Student: The target is a DUF2007 domain-containing protein from Halobacillus, or possibly one domain of it.

Target sequence: MPIGNWFDQTQWELLFSTDDLNDYYGRLGTLKNEGIEVKTKTLSSGSAHGGGASIACIYQVFVRKPILHQASEALEM

Starting binder: SSEELALKKILKKIAKALEKAAKTAPKKTSAKYIGVALHVSEFIDSDPSGVNQVIAVLKNNPDAQRVALKAVND

This is the structural model for those sequences.
């Protein structure tokens, strides 16, 4: 059955990505308030070894593929 | 240190008060309370002196600040 593959229903899809902590937590709060299951990932490109260098972080939120449109509508995207 | 533990306890109390307040708040306010509570919780875990970071977060969220101040004064 190529259409309606059940593995697609379990796949995590990127909902949004941001480098702004306030944006990240604001949207995350909305999703959690709606009862939407999320997976989060933080990508950092910096090294703490570098001393005074700032660590650049990208905050990513994933949702299950079948609820991508629901989650996008909850965030008014 | 005992000061860090006391601050951590206060910050956890704030996060829990926001989560509790979210249960009875209008939807948009509830989402903000949950978001601030999540943000505060991450500062507690990543920075032992996290009070300054929590103050900054609360300055951007006046309703959440009011909830936090009440919780601290209780």
């Amino acid at each position: 059955m190529p259409i309606g593959n059940w593995f697609d229903q379990t796949q995590w899809e990127l909902l949004f990505s941001t480098d702004d902590l306030n944006d990240y937590y604001g949207r995350l709060g909305t999703l959690k308030n709606e009862g939407i299951e999320v997976k989060t990932k933080t990508l950092s490109s910096g090294s703490a070894h570098g001393g005074g260098a700032s660590i650049a972080c990208i905050y990513q939120v994933f949702v299950r593929k079948p609820i991508l449109h629901q989650a996008s509508e909850a965030l008014e995207m | 240190s005992s000061e860090e533990l006391a601050l951590k306890k206060i910050l956890k109390k704030i996060a829990k008060a926001l989560e509790k307040a979210a249960k009875t708040a209008p939807k948009k306010t509830s989402a903000k309370y949950i978001g601030v509570a999540l943000h505060v919780s991450e500062f507690i875990d990543s920075d032992p002196s996290g009070v300054n970071q929590v103050i900054a977060v609360l300055k951007n969220n006046p309703d959440a600040q009011r909830v936090a101040l009440k919780a601290v004064n209780d």

All structures and binding outcomes here are computed predictions, not lab measurements.

The first step is Gly35Phe, in the binder's second helix, where the glycine only grazes the target's Tyr25 and Gly29. Does it improve binding, or is it a liability?

Tutor: It's a predicted liability, so the starting design remains the incumbent. The variant has no reliable placement on the target. Glycine lets helices approach closely, and there may be no room for a ring here.

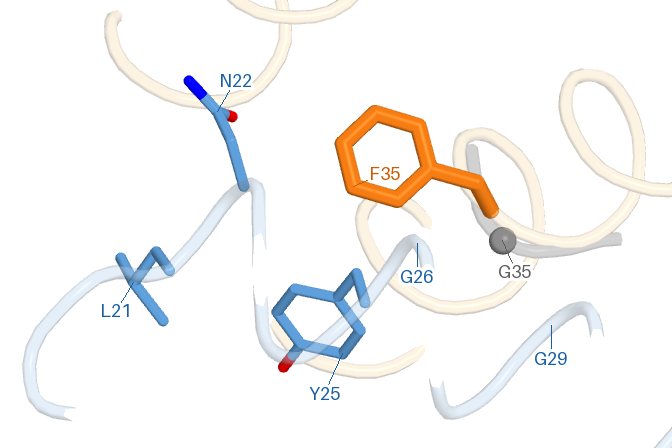
Gly35Phe laid onto the earlier design's pose near the target's Tyr25 and Gly29, with the old residue gray, the new one orange and target residues blue. Each close-up shows one of several predicted models, with close polar atoms joined by dashes; the text follows the consensus of the predictions, so the two can differ.

Student: Ala31, on the same binder helix, rests against the target's Thr30. Up, down or flat: how does Ala31Gln affect binding?

Tutor: Down, in the prediction. It is unclear how this variant would sit, so its contacts can't be read. Plausibly a long, polar side chain fits poorly where a methyl group sufficed.

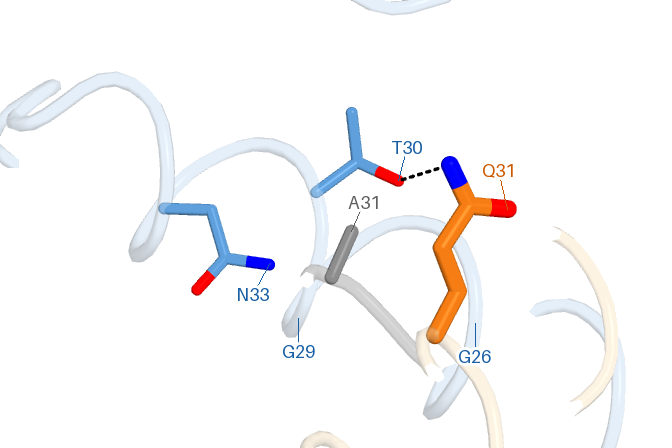
Ala31Gln beside the target's Gly29, Thr30 and Asn33.

Student: Back to the binder's Gly35, with its faint touch on the target's Tyr25 and Gly29. Tell me what Gly35Tyr does to affinity.

Tutor: It lowers predicted affinity, again without a trustworthy binding arrangement. Tyrosine adds a hydroxyl but keeps phenylalanine's bulk, so the likely problem with both rings is size.

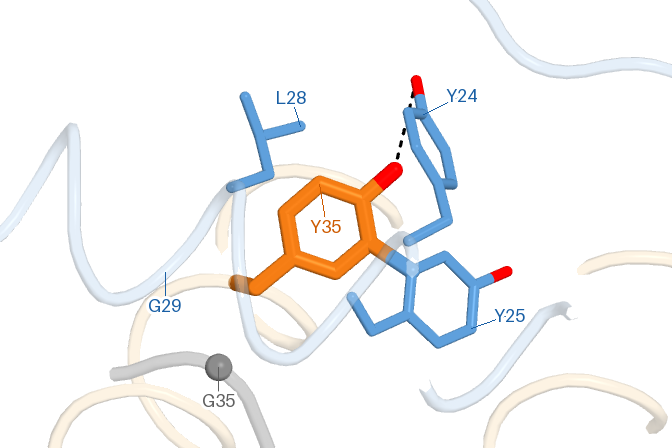
Gly35Tyr near the target's Tyr25, Leu28 and Gly29.

Student: Leu38, in the binder's second helix, lies against the target's Tyr25, Leu28 and Lys32. Say whether Leu38Met hurts or helps.

Tutor: It hurts predicted binding, and the complex becomes uncertain. Methionine is also hydrophobic, but longer and more flexible, so it may settle less well here. There are no dependable contacts to confirm that.

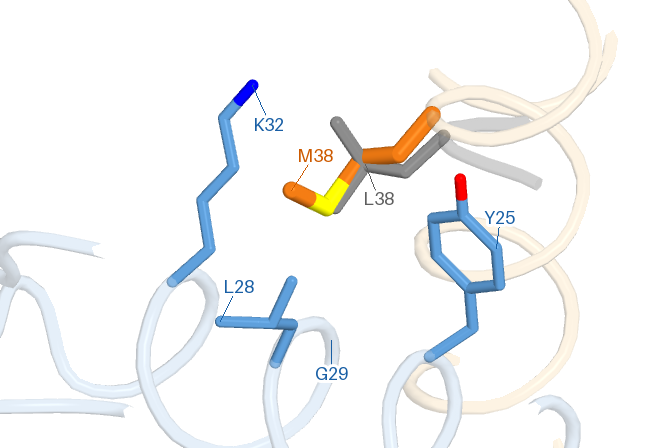
Leu38Met with the target's Tyr25, Leu28 and Lys32.

Student: Further along that helix, Glu42 just brushes the target's Tyr25. Would Glu42Asp strengthen the binder's grip?

Tutor: Yes, the predicted grip is much stronger, and this variant becomes the incumbent. Asp42 both hydrogen-bonds to Tyr25 and packs against it. The charge is unchanged, but the side chain is one carbon shorter, which probably holds the carboxylate where it can meet the tyrosine with less freedom to wander.

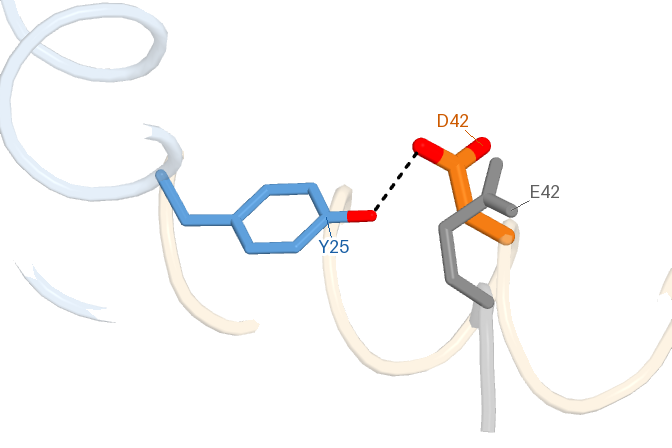
Glu42Asp next to the target's Tyr25.

Student: In this incumbent, His39 of the second helix also leans on the target's Tyr25. Is His39Ala an improvement or a liability?

Tutor: A predicted improvement, so the incumbent now carries Glu42Asp and His39Ala. Alanine still contacts Tyr25, and the binder's third helix joins in: Gln53 and Val57 meet the target's Leu21, and Asn60 meets its Asn22. Removing the ring seems to let that helix draw closer.

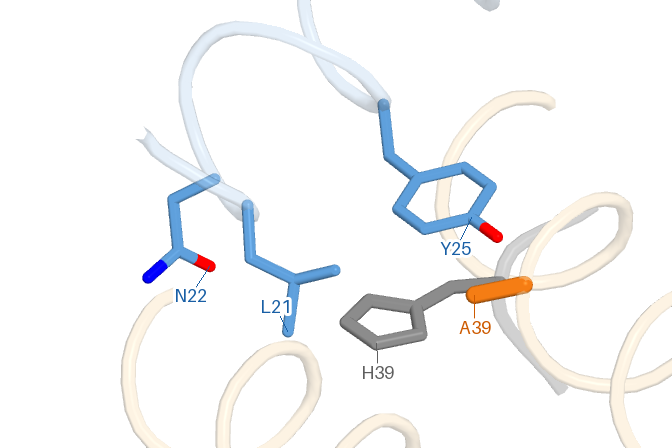
His39Ala with the target's Leu21, Asn22 and Tyr25.

Student: Take that new Ala39, set against the target's Tyr25. Is binding up, down or flat with Ala39Met?

Tutor: Down, as modelled. Methionine keeps the Tyr25 contact, but the binder's Val57 loses the target's Leu21, and Asn60 loses Asn22. Like histidine, it may act as a spacer that holds the third helix away.

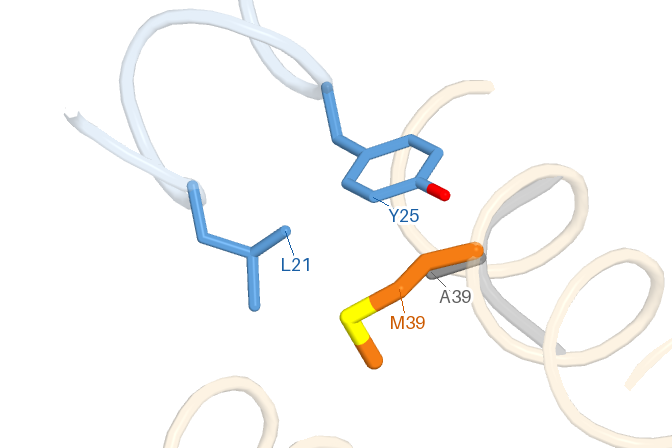
Ala39Met near the target's Leu21 and Tyr25.

Student: The binder's Asp42 has a hydrogen bond and close packing with the target's Tyr25. What does Asp42Asn do to affinity?

Tutor: It lowers the computed affinity. The hydrogen bond survives, but the packing goes. Asparagine is nearly the same size, so length can't be everything. A charged carboxylate may be a better partner for the tyrosine hydroxyl than a neutral amide.

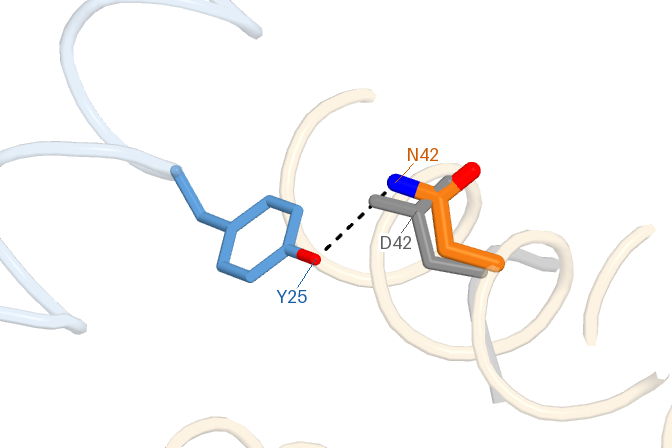
Asp42Asn beside the target's Tyr25.

Student: On the binder's third helix, Gln53 touches the target's Leu21. Does Gln53His hurt or help?

Tutor: Neither, by the prediction, and the incumbent keeps glutamine. Histidine covers Leu21 too, which suggests that this contact needs some surface against the leucine more than a particular polar group.

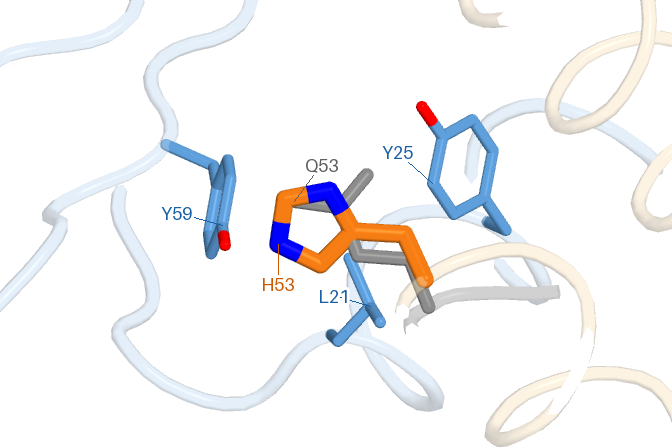
Gln53His with the target's Leu21, Tyr25 and Tyr59.

Student: Leu5, in the binder's first helix, has no lasting contact with the target. Would Leu5Glu tighten the grip?

Tutor: No, predicted binding stays roughly where it was, and the edit isn't kept. Glutamate doesn't engage the target either, which probably explains why trading a greasy side chain for a charged one matters so little.

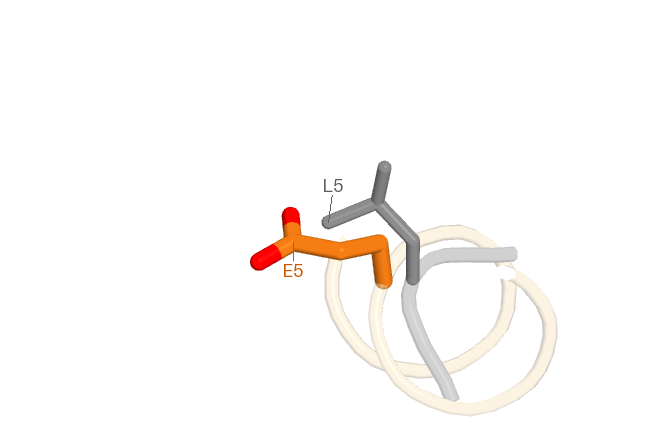
Leu5Glu, with no target residue near enough to draw.

Student: Asp74, in the loop at the binder's tail, also makes no consistent target contact. Does Asp74Asn improve binding, or is it a liability?

Tutor: Neither; it's predicted to be neutral, and the incumbent stands. Asn74 stays off the target too. Elsewhere the binder's Phe43 picks up the target's Leu21, with no evident benefit or clear link to the edit.

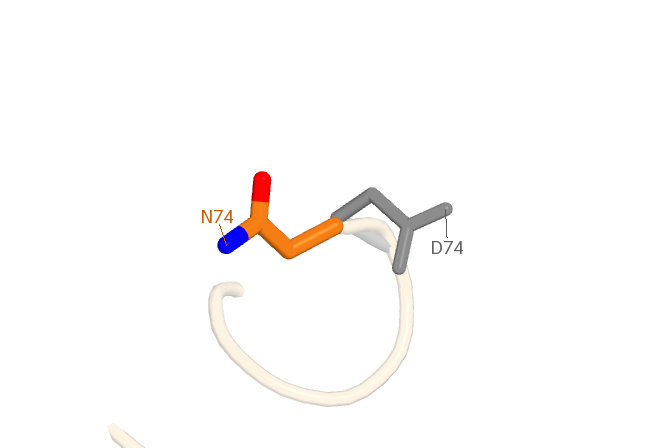
Asp74Asn, with no target residue within drawing range.

Student: Return to the binder's Leu38, nestled against the target's Tyr25, Leu28 and Lys32. Up, down or flat for Leu38Ala?

Tutor: Flat, in the prediction, so leucine stays. Alanine gives up Leu28 but still reaches Tyr25 and Lys32. Leucine's full bulk therefore seems dispensable, and a compact nonpolar side chain can serve.

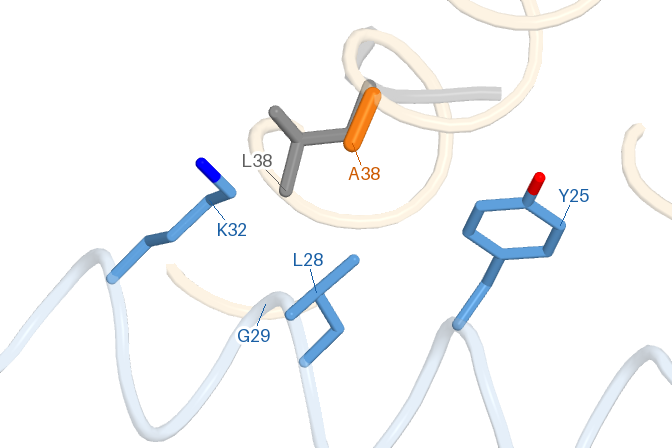
Leu38Ala among the target's Tyr25, Leu28 and Lys32.

Student: The binder's Ala31 still sits on the target's Thr30. Tell me what Ala31Thr does to affinity.

Tutor: It lowers predicted affinity sharply. Threonine touches the target's Gly29 and Asn33 as well as Thr30, but the binder's Lys27 loses its backbone hydrogen bond to Asn33. The branched side chain may wedge the helices out of alignment. Together with glutamine, it points to a tight spot where extra contact is no guarantee of a better fit.

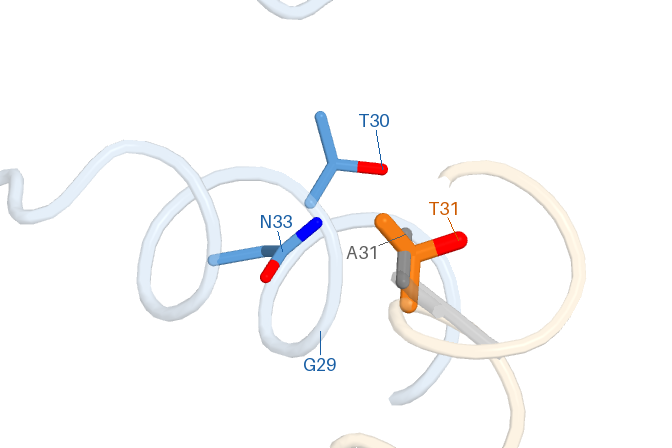
Ala31Thr against the target's Gly29, Thr30 and Asn33.

Student: The binder's Ala39 presses its methyl group on the target's Tyr25. Say whether Ala39Gly helps or hurts.

Tutor: It hurts predicted binding badly. Glycine hardly reaches Tyr25, and the binder's Gln53 and Asn60 part from the target's Leu21 and Asn22. The methyl probably supplies useful packing, and alanine also favors a helix more than glycine does. Histidine and methionine appear too large here, and glycine too small.

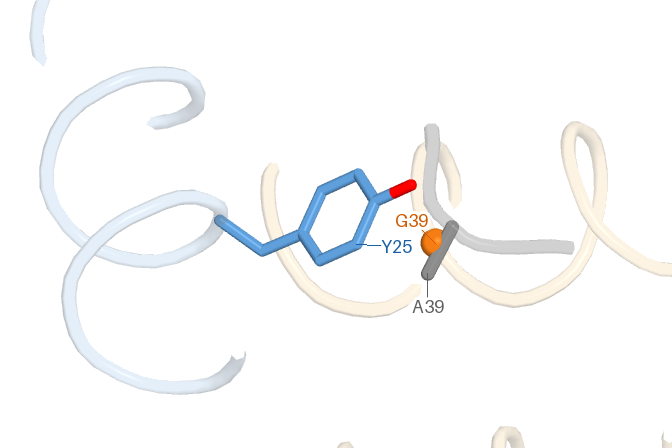
Ala39Gly next to the target's Tyr25.

Student: Would Leu38Gly strengthen the grip, given that the binder's leucine contacts the target's Tyr25, Leu28 and Lys32?

Tutor: No, it weakens the modelled grip. Only a glancing touch on Tyr25 remains. Since alanine was tolerated, this position seems to need at least a methyl group, for packing, helix stability or both.

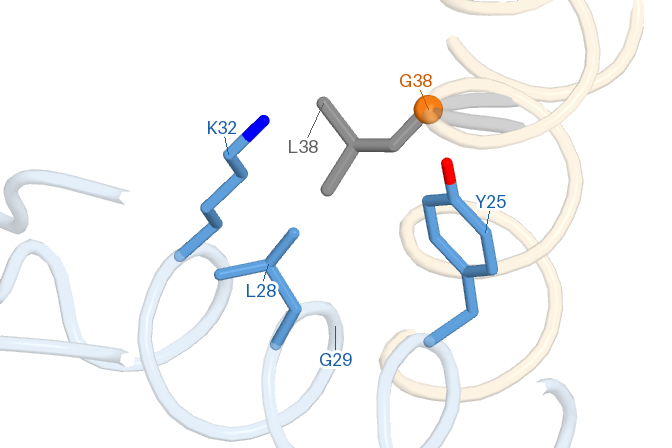
Leu38Gly with the target's Tyr25, Leu28 and Lys32.

Student: The binder's Asp42 hydrogen-bonds to the target's Tyr25 and lies snugly against it. With Ala39 now in place, is the reversal Asp42Glu an improvement or a liability?

Tutor: A liability, as computed. Glutamate makes the hydrogen bond this time, but lacks the packing. The shorter acid comes out ahead with either histidine or alanine at position 39, which supports the idea that reach matters as well as charge.

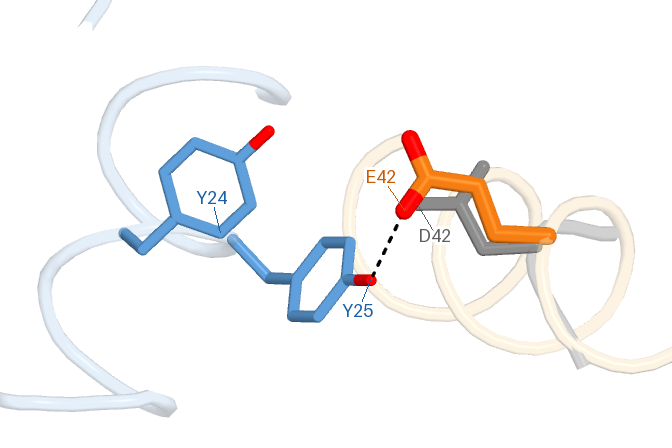
Asp42Glu near the target's Tyr24 and Tyr25.

Student: And Asp42Thr, replacing that same hydrogen-bonded, closely packed partner of the target's Tyr25: up, down or flat?

Tutor: Far down, in the prediction. Threonine also hydrogen-bonds to Tyr25 without packing on it. Asparagine and glutamate do likewise, so the contacts don't explain why this drop is larger. Missing charge combined with branching close to the helix backbone might contribute.

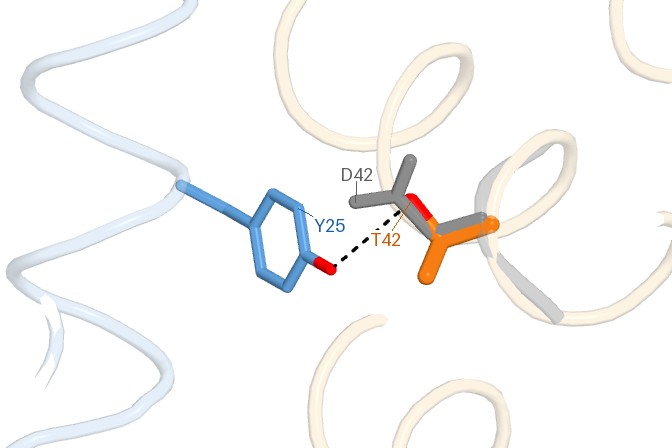
Asp42Thr beside the target's Tyr25.

Student: Which design comes out best overall?

Tutor: The incumbent carrying Glu42Asp and His39Ala. It is predicted to bind far better than the start, with a confidently modelled interface.

Final binder: SSEELALKKILKKIAKALEKAAKTAPKKTSAKYIGVALAVSDFIDSDPSGVNQVIAVLKNNPDAQRVALKAVND

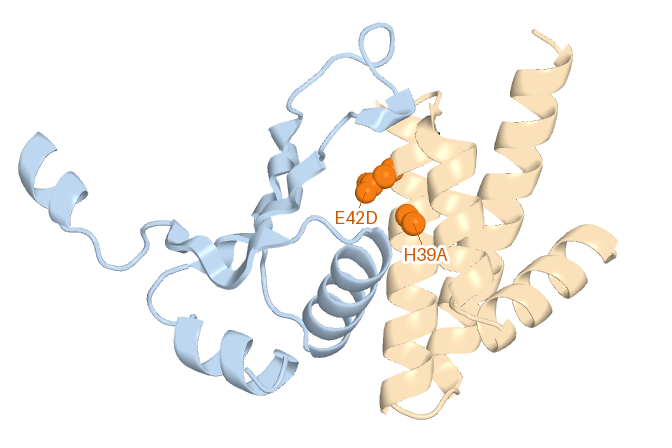
The whole final complex, with the target pale blue, the binder pale orange and the side chains that differ from the start as orange spheres.

Student: So what does this target want from a binder?

Tutor: The predictions favor a helix lying close along the target's helical surface, with binder positions 38, 39 and 42 gathered around the target's Tyr25. At 42 they favor aspartate, short and charged, which combines a hydrogen bond with packing. Glutamate, asparagine and threonine all fall short despite forming that bond. At 39 they favor alanine, which touches Tyr25 and apparently leaves room for the binder's Gln53, Val57 and Asn60 to reach the target's Leu21 and Asn22. Histidine serves about as well at 53. Position 38 takes leucine or alanine.

Toward the helix's other end, the predictions favor keeping Ala31 and Gly35 small. Nearby, the binder's Lys27 forms a salt bridge with the target's Glu34, Lys27 and Ser30 hydrogen-bond to its Asn33, and Ile34 rests on its Gly29, Lys32 and Asn33. These binder residues were never edited, so their importance is untested.

The predictions disfavor aromatic rings at 35, glutamine or threonine at 31, histidine at 39, and either methionine or glycine at 38 or 39. Overall, they favor compact side chains that let the helices approach while still touching the target.